User: What chemical problem does this site pose for a binder?

Expert: The target, a DUF4102 domain-containing protein from Pseudomonadota, offers a helical face and a neighbouring loop where greasy side chains lie among charged, mostly acidic ones. A binder has to cover the former without stranding the latter. All structures and outcomes here come from computation, not laboratory measurement.

User: The target sequence is: MKFDARRAKLLQPQQHIAFDDFPGLRLEATATRRTWTYRYRSPLDGHMRQIKLGDWPAMPLAAAVVKWETKRGIRDTGEEALSH

The starting nanobody, numbered sequentially, is: DVQLQASGGGSVQAGGSLRLSCVASQNLSSAYSVGWYRQVPGSQRERVALIVRDIIHYAGSVEGRFTISRDNAKNSIYLQMNNLKPEDSAVYYCRAQRRSTYWGQGTQVTVSS

Here is the predicted structure of the unmutated complex.
């Protein structure tokens, strides 16, 4: 899914944009904020986890993707110890 | 399940160039990200260059001097390193991220002043 600023600005509270190319990366909306989050299933216990990466538009997509890659690598450190 | 083999390291004088290669045992077209990291003894492994889909990112210390590329037909990732400096000396590791993260075994780069 291609991201653009119009989609981000039009996002309504409790809606989000998901990205097929960056699994678990979301842009989530409240009434006043657009927040980049990384949502994943923990390989250790199977529970969903969600972490904040930053806020749009101060953090553009490219920066969010770099942070997403970092956080996904940390998840994989635990995932690699358990093996899939 | 994916094996990564890094090569192309060596010794070079400051100002010189090296090209690192990383060959995967399986096709990398499905990888979400590929990249190069480096590590000196006593320090944490640091990201040098990254491709995530169409996004390319470089560490500030190498931007303008290093170029990452990939050739999916050859299952290969490359790092062209130009204008090398003594502080670039490290073991360089390639990395691919699919559902899991896979690391190469590393290749030593040594830059003499």
């Amino acid at each position: 899914m291609k991201f653009d600023a119009r989609r981000a600005k039009l996002l309504q509270p409790q809606q989000h944009i998901a990205f097929d190319d960056f699994p678990g990366l979301r842009l989530e909306a409240t009434a006043t904020r657009r927040t980049w989050t990384y949502r994943y299933r923990s390989p250790l216990d199977g529970h969903m986890r969600q972490i904040k990466l930053g806020d749009w538009p101060a953090m553009p997509l490219a920066a969010a993707v770099v942070k997403w890659e970092t956080k996904r690598g940390i998840r994989d450190t635990g995932e690699e110890a358990l093996s899939h | 399940d994916v094996q990564l083999q890094a090569s192309g390291g060596g010794s070079v004088q400051a100002g010189g160039s090296l090209r690192l290669s990383c060959v995967a045992s399986q096709n990398l077209s499905s990888a979400y990200s590929v990249g190069w990291y480096r590590q000196v003894p006593g320090s944490q492994r640091e990201r040098v260059a990254l491709i995530v889909r169409d996004i390319i990112h470089y560490a500030g210390s190498v931007e303008g001097r290093f170029t990452i590329s990939r050739d999916n037909a050859k299952n290969s990732i490359y790092l062209q390193m130009n204008n090398l400096k003594p502080e670039d000396s490290a073991v360089y590791y390639c990395r691919a991220q699919r559902r899991s993260t896979y690391w190469g075994q590393g290749t030593q780069v040594t830059v003499s002043s």

How do they meet?

Expert: The binder's CDR2 covers target F22, A62, V65 and V66, while CDR1 reaches W68. Binder R47 and R95 pair with target E69, and CDR3 runs alongside R72, R75 and D76.

User: The first step changes the binder's R to A at position 53 and I to T at 55. Does it gain or lose affinity?

Expert: It loses a great deal of predicted affinity, so the start remains the running best. In CDR2, R53 forms a salt bridge with target D21 and touches F22, while I55 covers A62 and V65. The variant cannot be placed reliably. Losing charge or nonpolar surface could each be responsible.

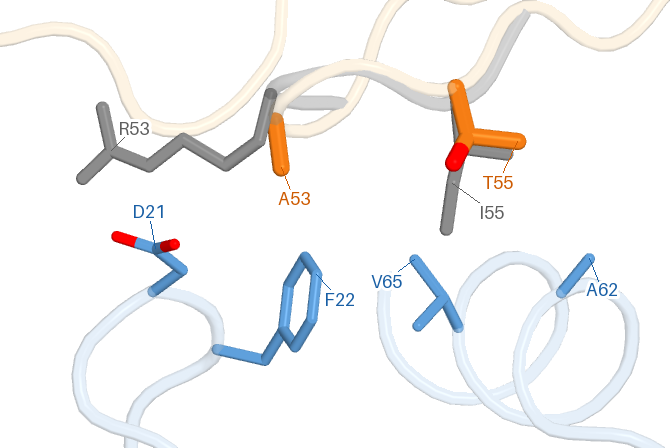
R to A at 53 and I to T at 55, overlaid on the earlier pose near target D21, F22, A62 and V65, with old side chains gray, new ones orange and target residues blue. Dashes in these pictures mark polar contacts in a single prediction; the text goes by what most predictions agree on, which may be fewer bonds.

User: Would Y to F at position 32, with I to V at 55, be a gain or a loss?

Expert: A large predicted loss, and neither is kept. Y32 in CDR1 rests against target P23, W68 and R72. Phenylalanine drops its hydroxyl and valine shortens the side chain at 55, but no dependable pose emerges to show which matters.

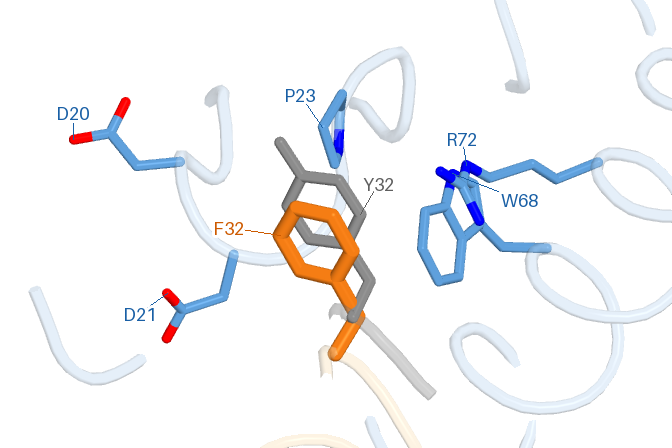
Y to F at 32, near target P23, W68 and R72.

User: Is binding worse or better with R to K at position 99 and Y to S at 102?

Expert: Neither; predicted binding is about unchanged, and the running best stands. Both lie in CDR3. Lysine preserves the backbone hydrogen bond to target R75, and neither residue at 102 makes a lasting contact.

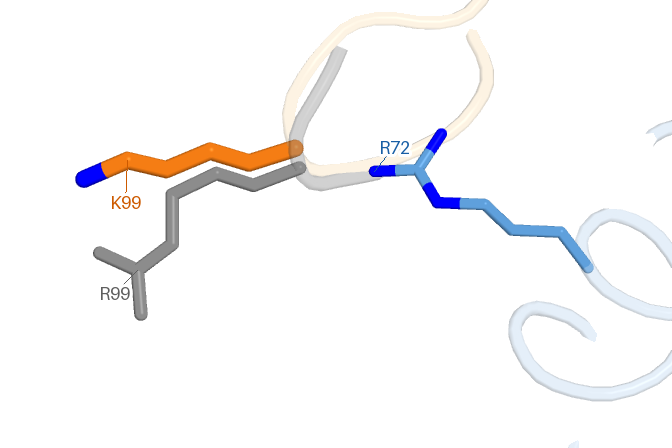
R to K at 99, near target R72.

User: R to K at position 99 alone: good idea or bad idea?

Expert: Neither, really. Modelled binding holds steady, so arginine stays. The bond to target R75 survives, as suits a backbone interaction, although binder V52 loses touch with W68.

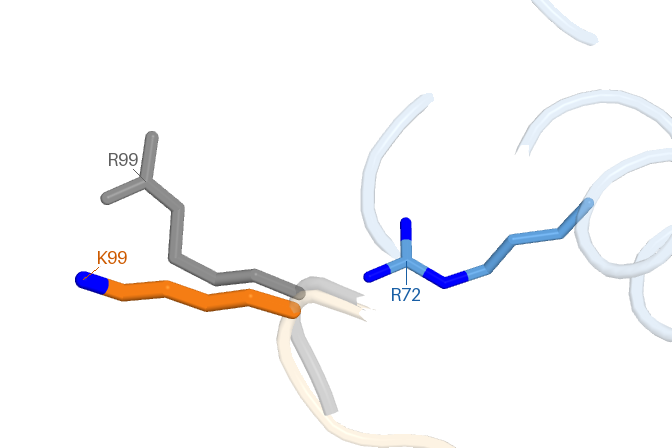
The lone R to K mutation at 99, beside target R72.

User: Tell me whether R to I at position 53, with R to G at 98, gains or loses affinity.

Expert: It gains predicted affinity and becomes the running best. I53 still lies against target D21 and F22, without the salt bridge. In CDR3, G98 gives up a backbone hydrogen bond to R72 and only grazes D76.

Elsewhere, binder Y32 leaves P23 and gains a hydrogen bond to D76. At target E69, binder S33 gains a hydrogen bond while Y37 and R47 let go. Glycine's flexibility may permit this resettling, but neither mutation can be credited separately.

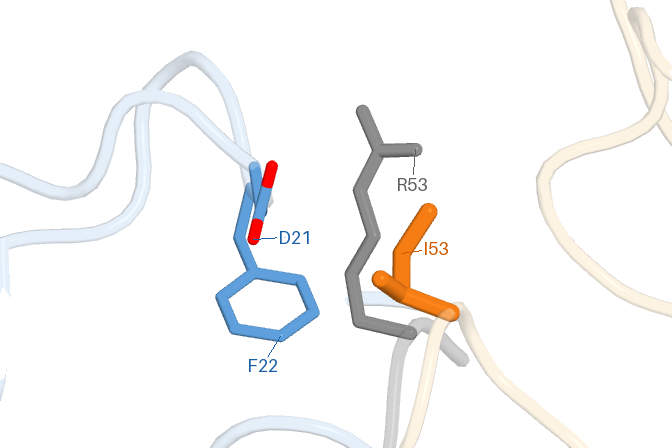
R to I at 53, near target D21 and F22.

User: Would L to I at position 50 be a gain or a loss?

Expert: Neither one in the prediction, so leucine stays. This CDR2 side chain trades contact with target E69 for V66, apparently an even exchange between residues of equal size.

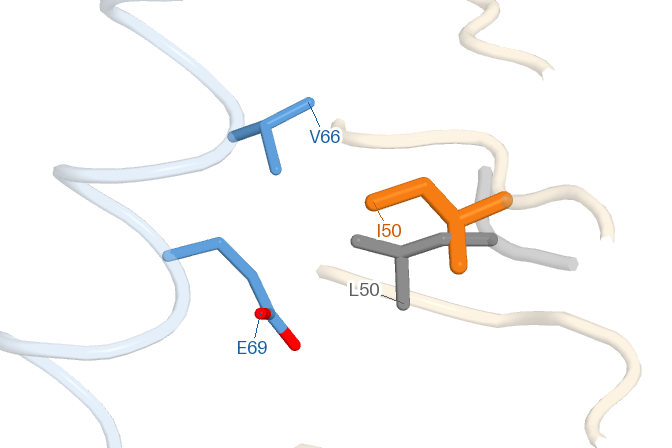
L to I at 50, near target V66 and E69.

User: Is binding worse or better with L to H at position 50 and G to V at 98?

Expert: Far worse, as modelled, and both are dropped. The binder has no trustworthy placement. A polar ring may fit poorly where leucine meets target E69, or valine may restrict the loop near D76.

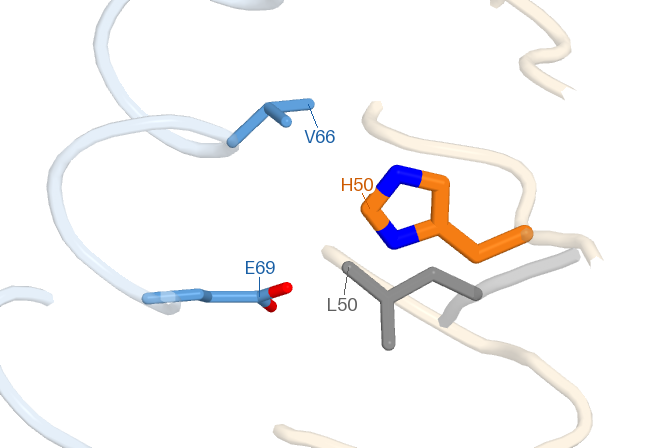
L to H at 50, near target V66 and E69.

User: L to M at position 50 and I to V at 55: good idea or bad idea?

Expert: Bad idea; predicted binding drops sharply, and the running best is unchanged. The pose is again unresolved. Methionine adds flexibility beside target E69, and valine offers less surface to A62 and V65. Suspicion falls on position 55, though it has only changed in company.

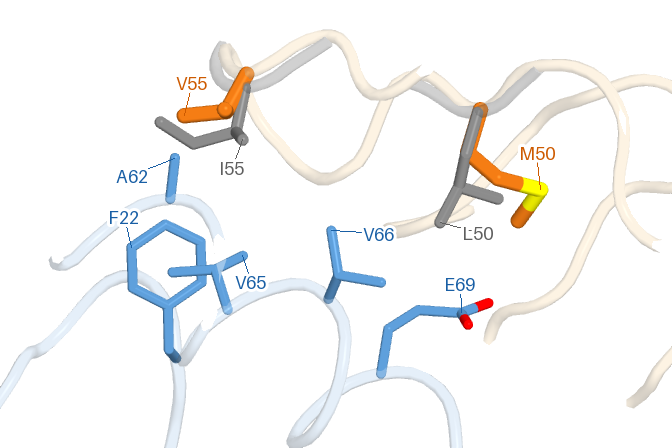
L to M at 50 and I to V at 55, overlaid on the earlier pose near target A62, V65, V66 and E69.

User: Does Y to F at position 32, with G to N at 98, gain or lose affinity?

Expert: It loses heavily in the prediction, with no reliable pose, and is set aside. Phenylalanine cannot make Y32's hydrogen bond to target D76, and asparagine reduces backbone freedom at 98. Either could contribute.

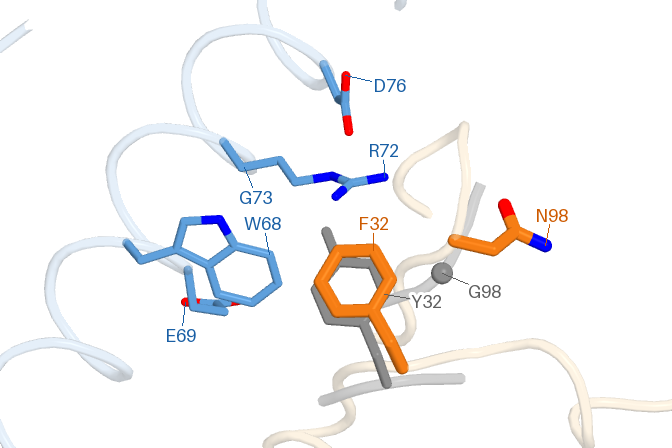
Y to F at 32 and G to N at 98, near target W68, R72 and D76.

User: Would R to F at position 99 be a gain or a loss?

Expert: A predicted loss, so arginine remains. Both side chains merely brush target D76, so the contacts don't explain it. Since lysine is tolerated, positive charge may suit these acidic surroundings.

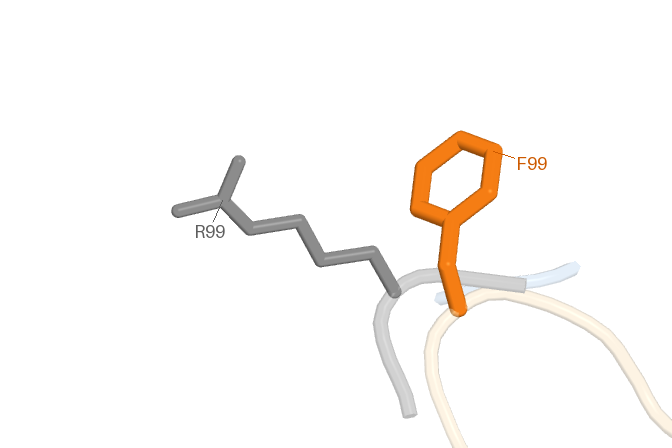
R to F at 99, with no target residue close enough to draw.

User: Is binding worse or better with Y to D at position 32 and T to W at 101?

Expert: Worse, by prediction, and neither carries forward. D32 abandons tyrosine's contacts with target W68, R72 and D76. In CDR3, T101 only skims T77, whereas W101 lies against E80 and makes a backbone hydrogen bond to it. The pose shifts, restoring binder R47's salt bridge to E69 but pulling V52 off W68. The new contacts seemingly cannot repay those lost.

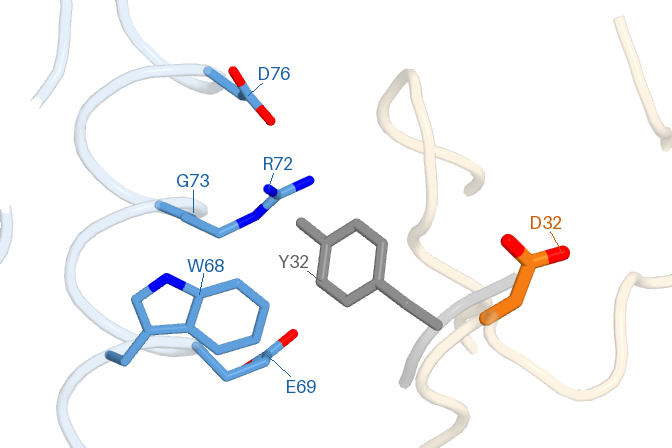
Y to D at 32, near target W68, R72 and D76.

User: Q to R at position 97: good idea or bad idea?

Expert: Good idea; predicted affinity rises, making this the running best. Glutamine in CDR3 just touches target G73. Arginine keeps that contact and reaches E69, forming a salt bridge and a hydrogen bond to its backbone. Its length and charge probably explain the gain.

Binder I55 also reaches F22. On the other hand, Y32 and R47 lose hydrogen bonds to D76 and T70, and binder D54 approaches the similarly charged target D21.

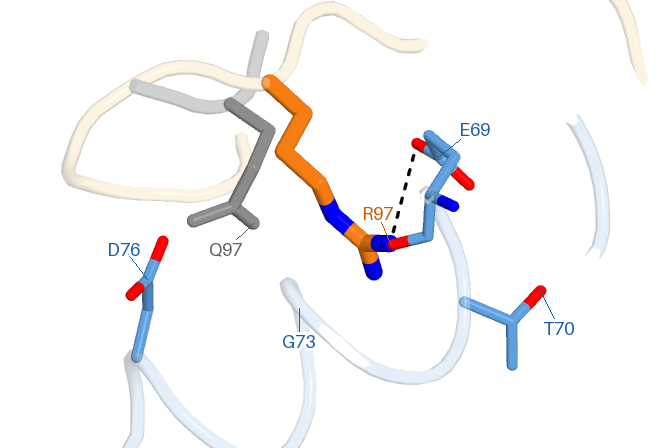
Q to R at 97, near target E69 and G73.

User: Does L to I at position 50, with I to R at 53, gain or lose affinity?

Expert: It gains predicted affinity, and both join the running best. I50 touches target E69, where leucine by now touches V66 too. The restored R53 keeps contact with D21 and F22 and adds a hydrogen bond to D21's backbone. Since L to I alone is neutral in an earlier design, arginine is the likelier contributor, though that is an inference.

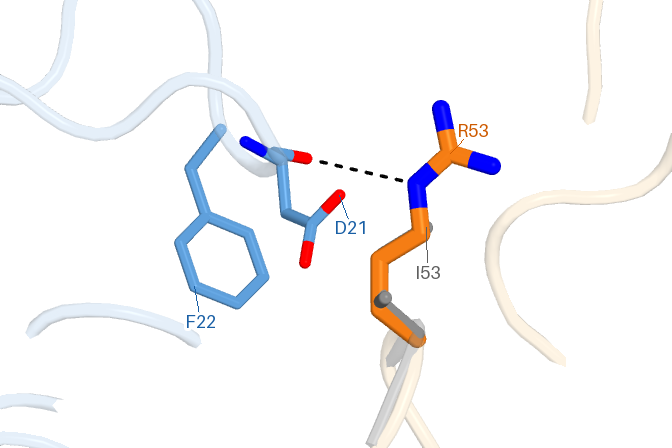
I to R at 53, near target D21 and F22.

User: Would I to L at position 56 and R to K at 99 be a gain or a loss?

Expert: Neither one; computed binding stays about level, and they are not adopted. L56 in CDR2 makes glancing contact with target A62, where isoleucine has nothing steady. Neither residue at 99 engages the target.

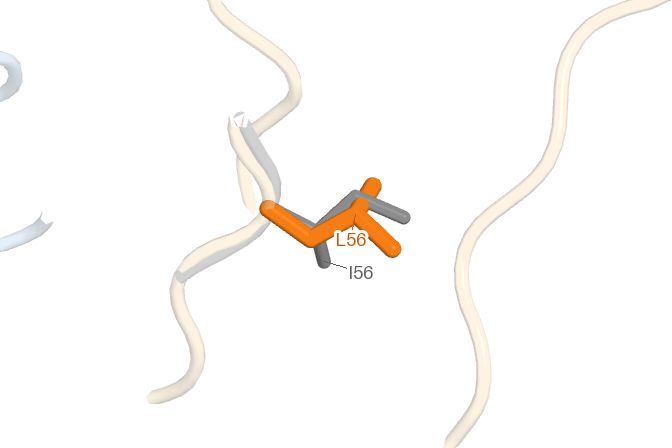
I to L at 56, with no target residue near enough to show.

User: Is binding worse or better with D to S at position 54 and R to Y at 97?

Expert: Much worse in the prediction, so both are discarded. S54 removes the like-charge encounter with target D21. Y97 spreads across E69, R72, G73 and D76, hydrogen bonding to D76 and the backbone of R72 and G73. Binder Y32 and R47 also gain hydrogen bonds, though R47 leaves V66. Yet position 97's salt bridge to E69 is gone, which may outweigh all these additions. Serine's share is unknown.

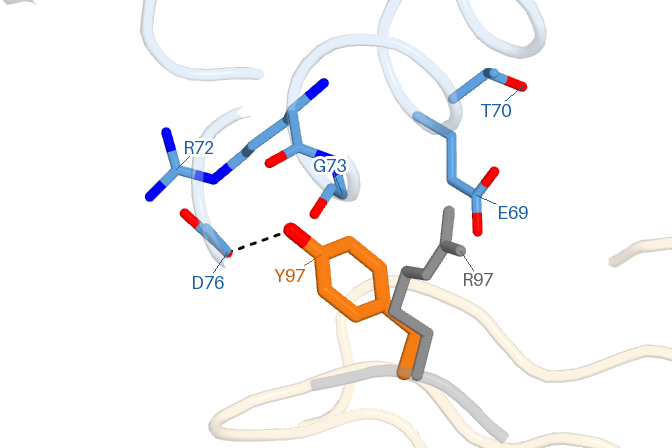
R to Y at 97, near target E69, R72, G73 and D76.

User: I to A at position 55: good idea or bad idea?

Expert: Bad idea; predicted binding falls steeply, and isoleucine stays. I55 covers target F22, A62 and V65, and with alanine no credible pose is found. This mutation stands alone, suggesting that the patch needs nonpolar bulk, consistent with the threonine and valine results.

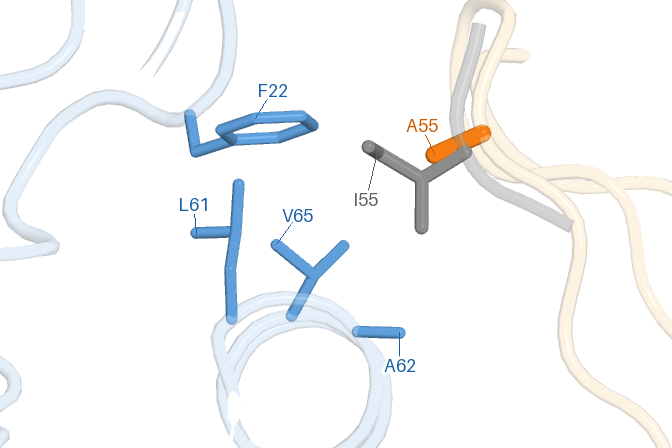
I to A at 55, overlaid on the earlier pose near target F22, A62 and V65.

User: Which design is best overall?

Expert: The one carrying L to I at position 50, Q to R at 97 and R to G at 98, with arginine back at 53. It is predicted to bind far better than the start, with moderate confidence in its interface.

Its sequence is: DVQLQASGGGSVQAGGSLRLSCVASQNLSSAYSVGWYRQVPGSQRERVAIIVRDIIHYAGSVEGRFTISRDNAKNSIYLQMNNLKPEDSAVYYCRARGRSTYWGQGTQVTVSS

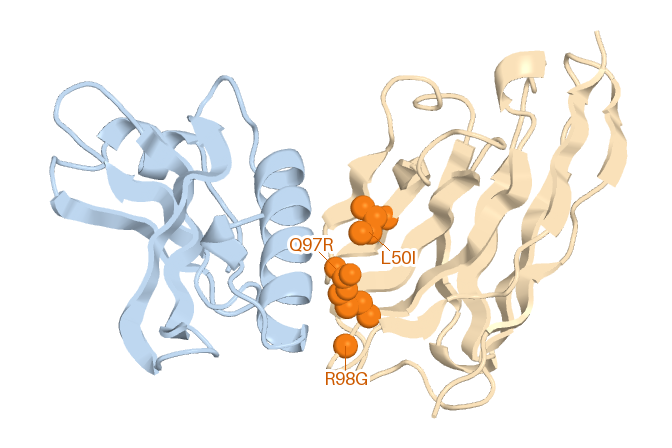
The whole final complex, with the target pale blue, the binder pale orange and side chains differing from the start as orange spheres.

User: What does this target want from a binder?

Expert: The predictions favor nonpolar cover for target F22, A62 and V65, supplied by binder I55 with V52 alongside. They favor positive charge at target E69, from R97 and R95, supported by S33's hydrogen bond and leucine or isoleucine at 50. Arginine at 53 appears to suit D21 and F22.

Tyrosine at 32, against target W68 and R72, and glycine at 98 look worth keeping, although neither is changed alone. Positions 56 and 102 tolerate the swaps tried, and 99 accepts lysine. The predictions argue against shrinking position 55, putting phenylalanine at 99, or trading the charge at 97 for more numerous neutral contacts.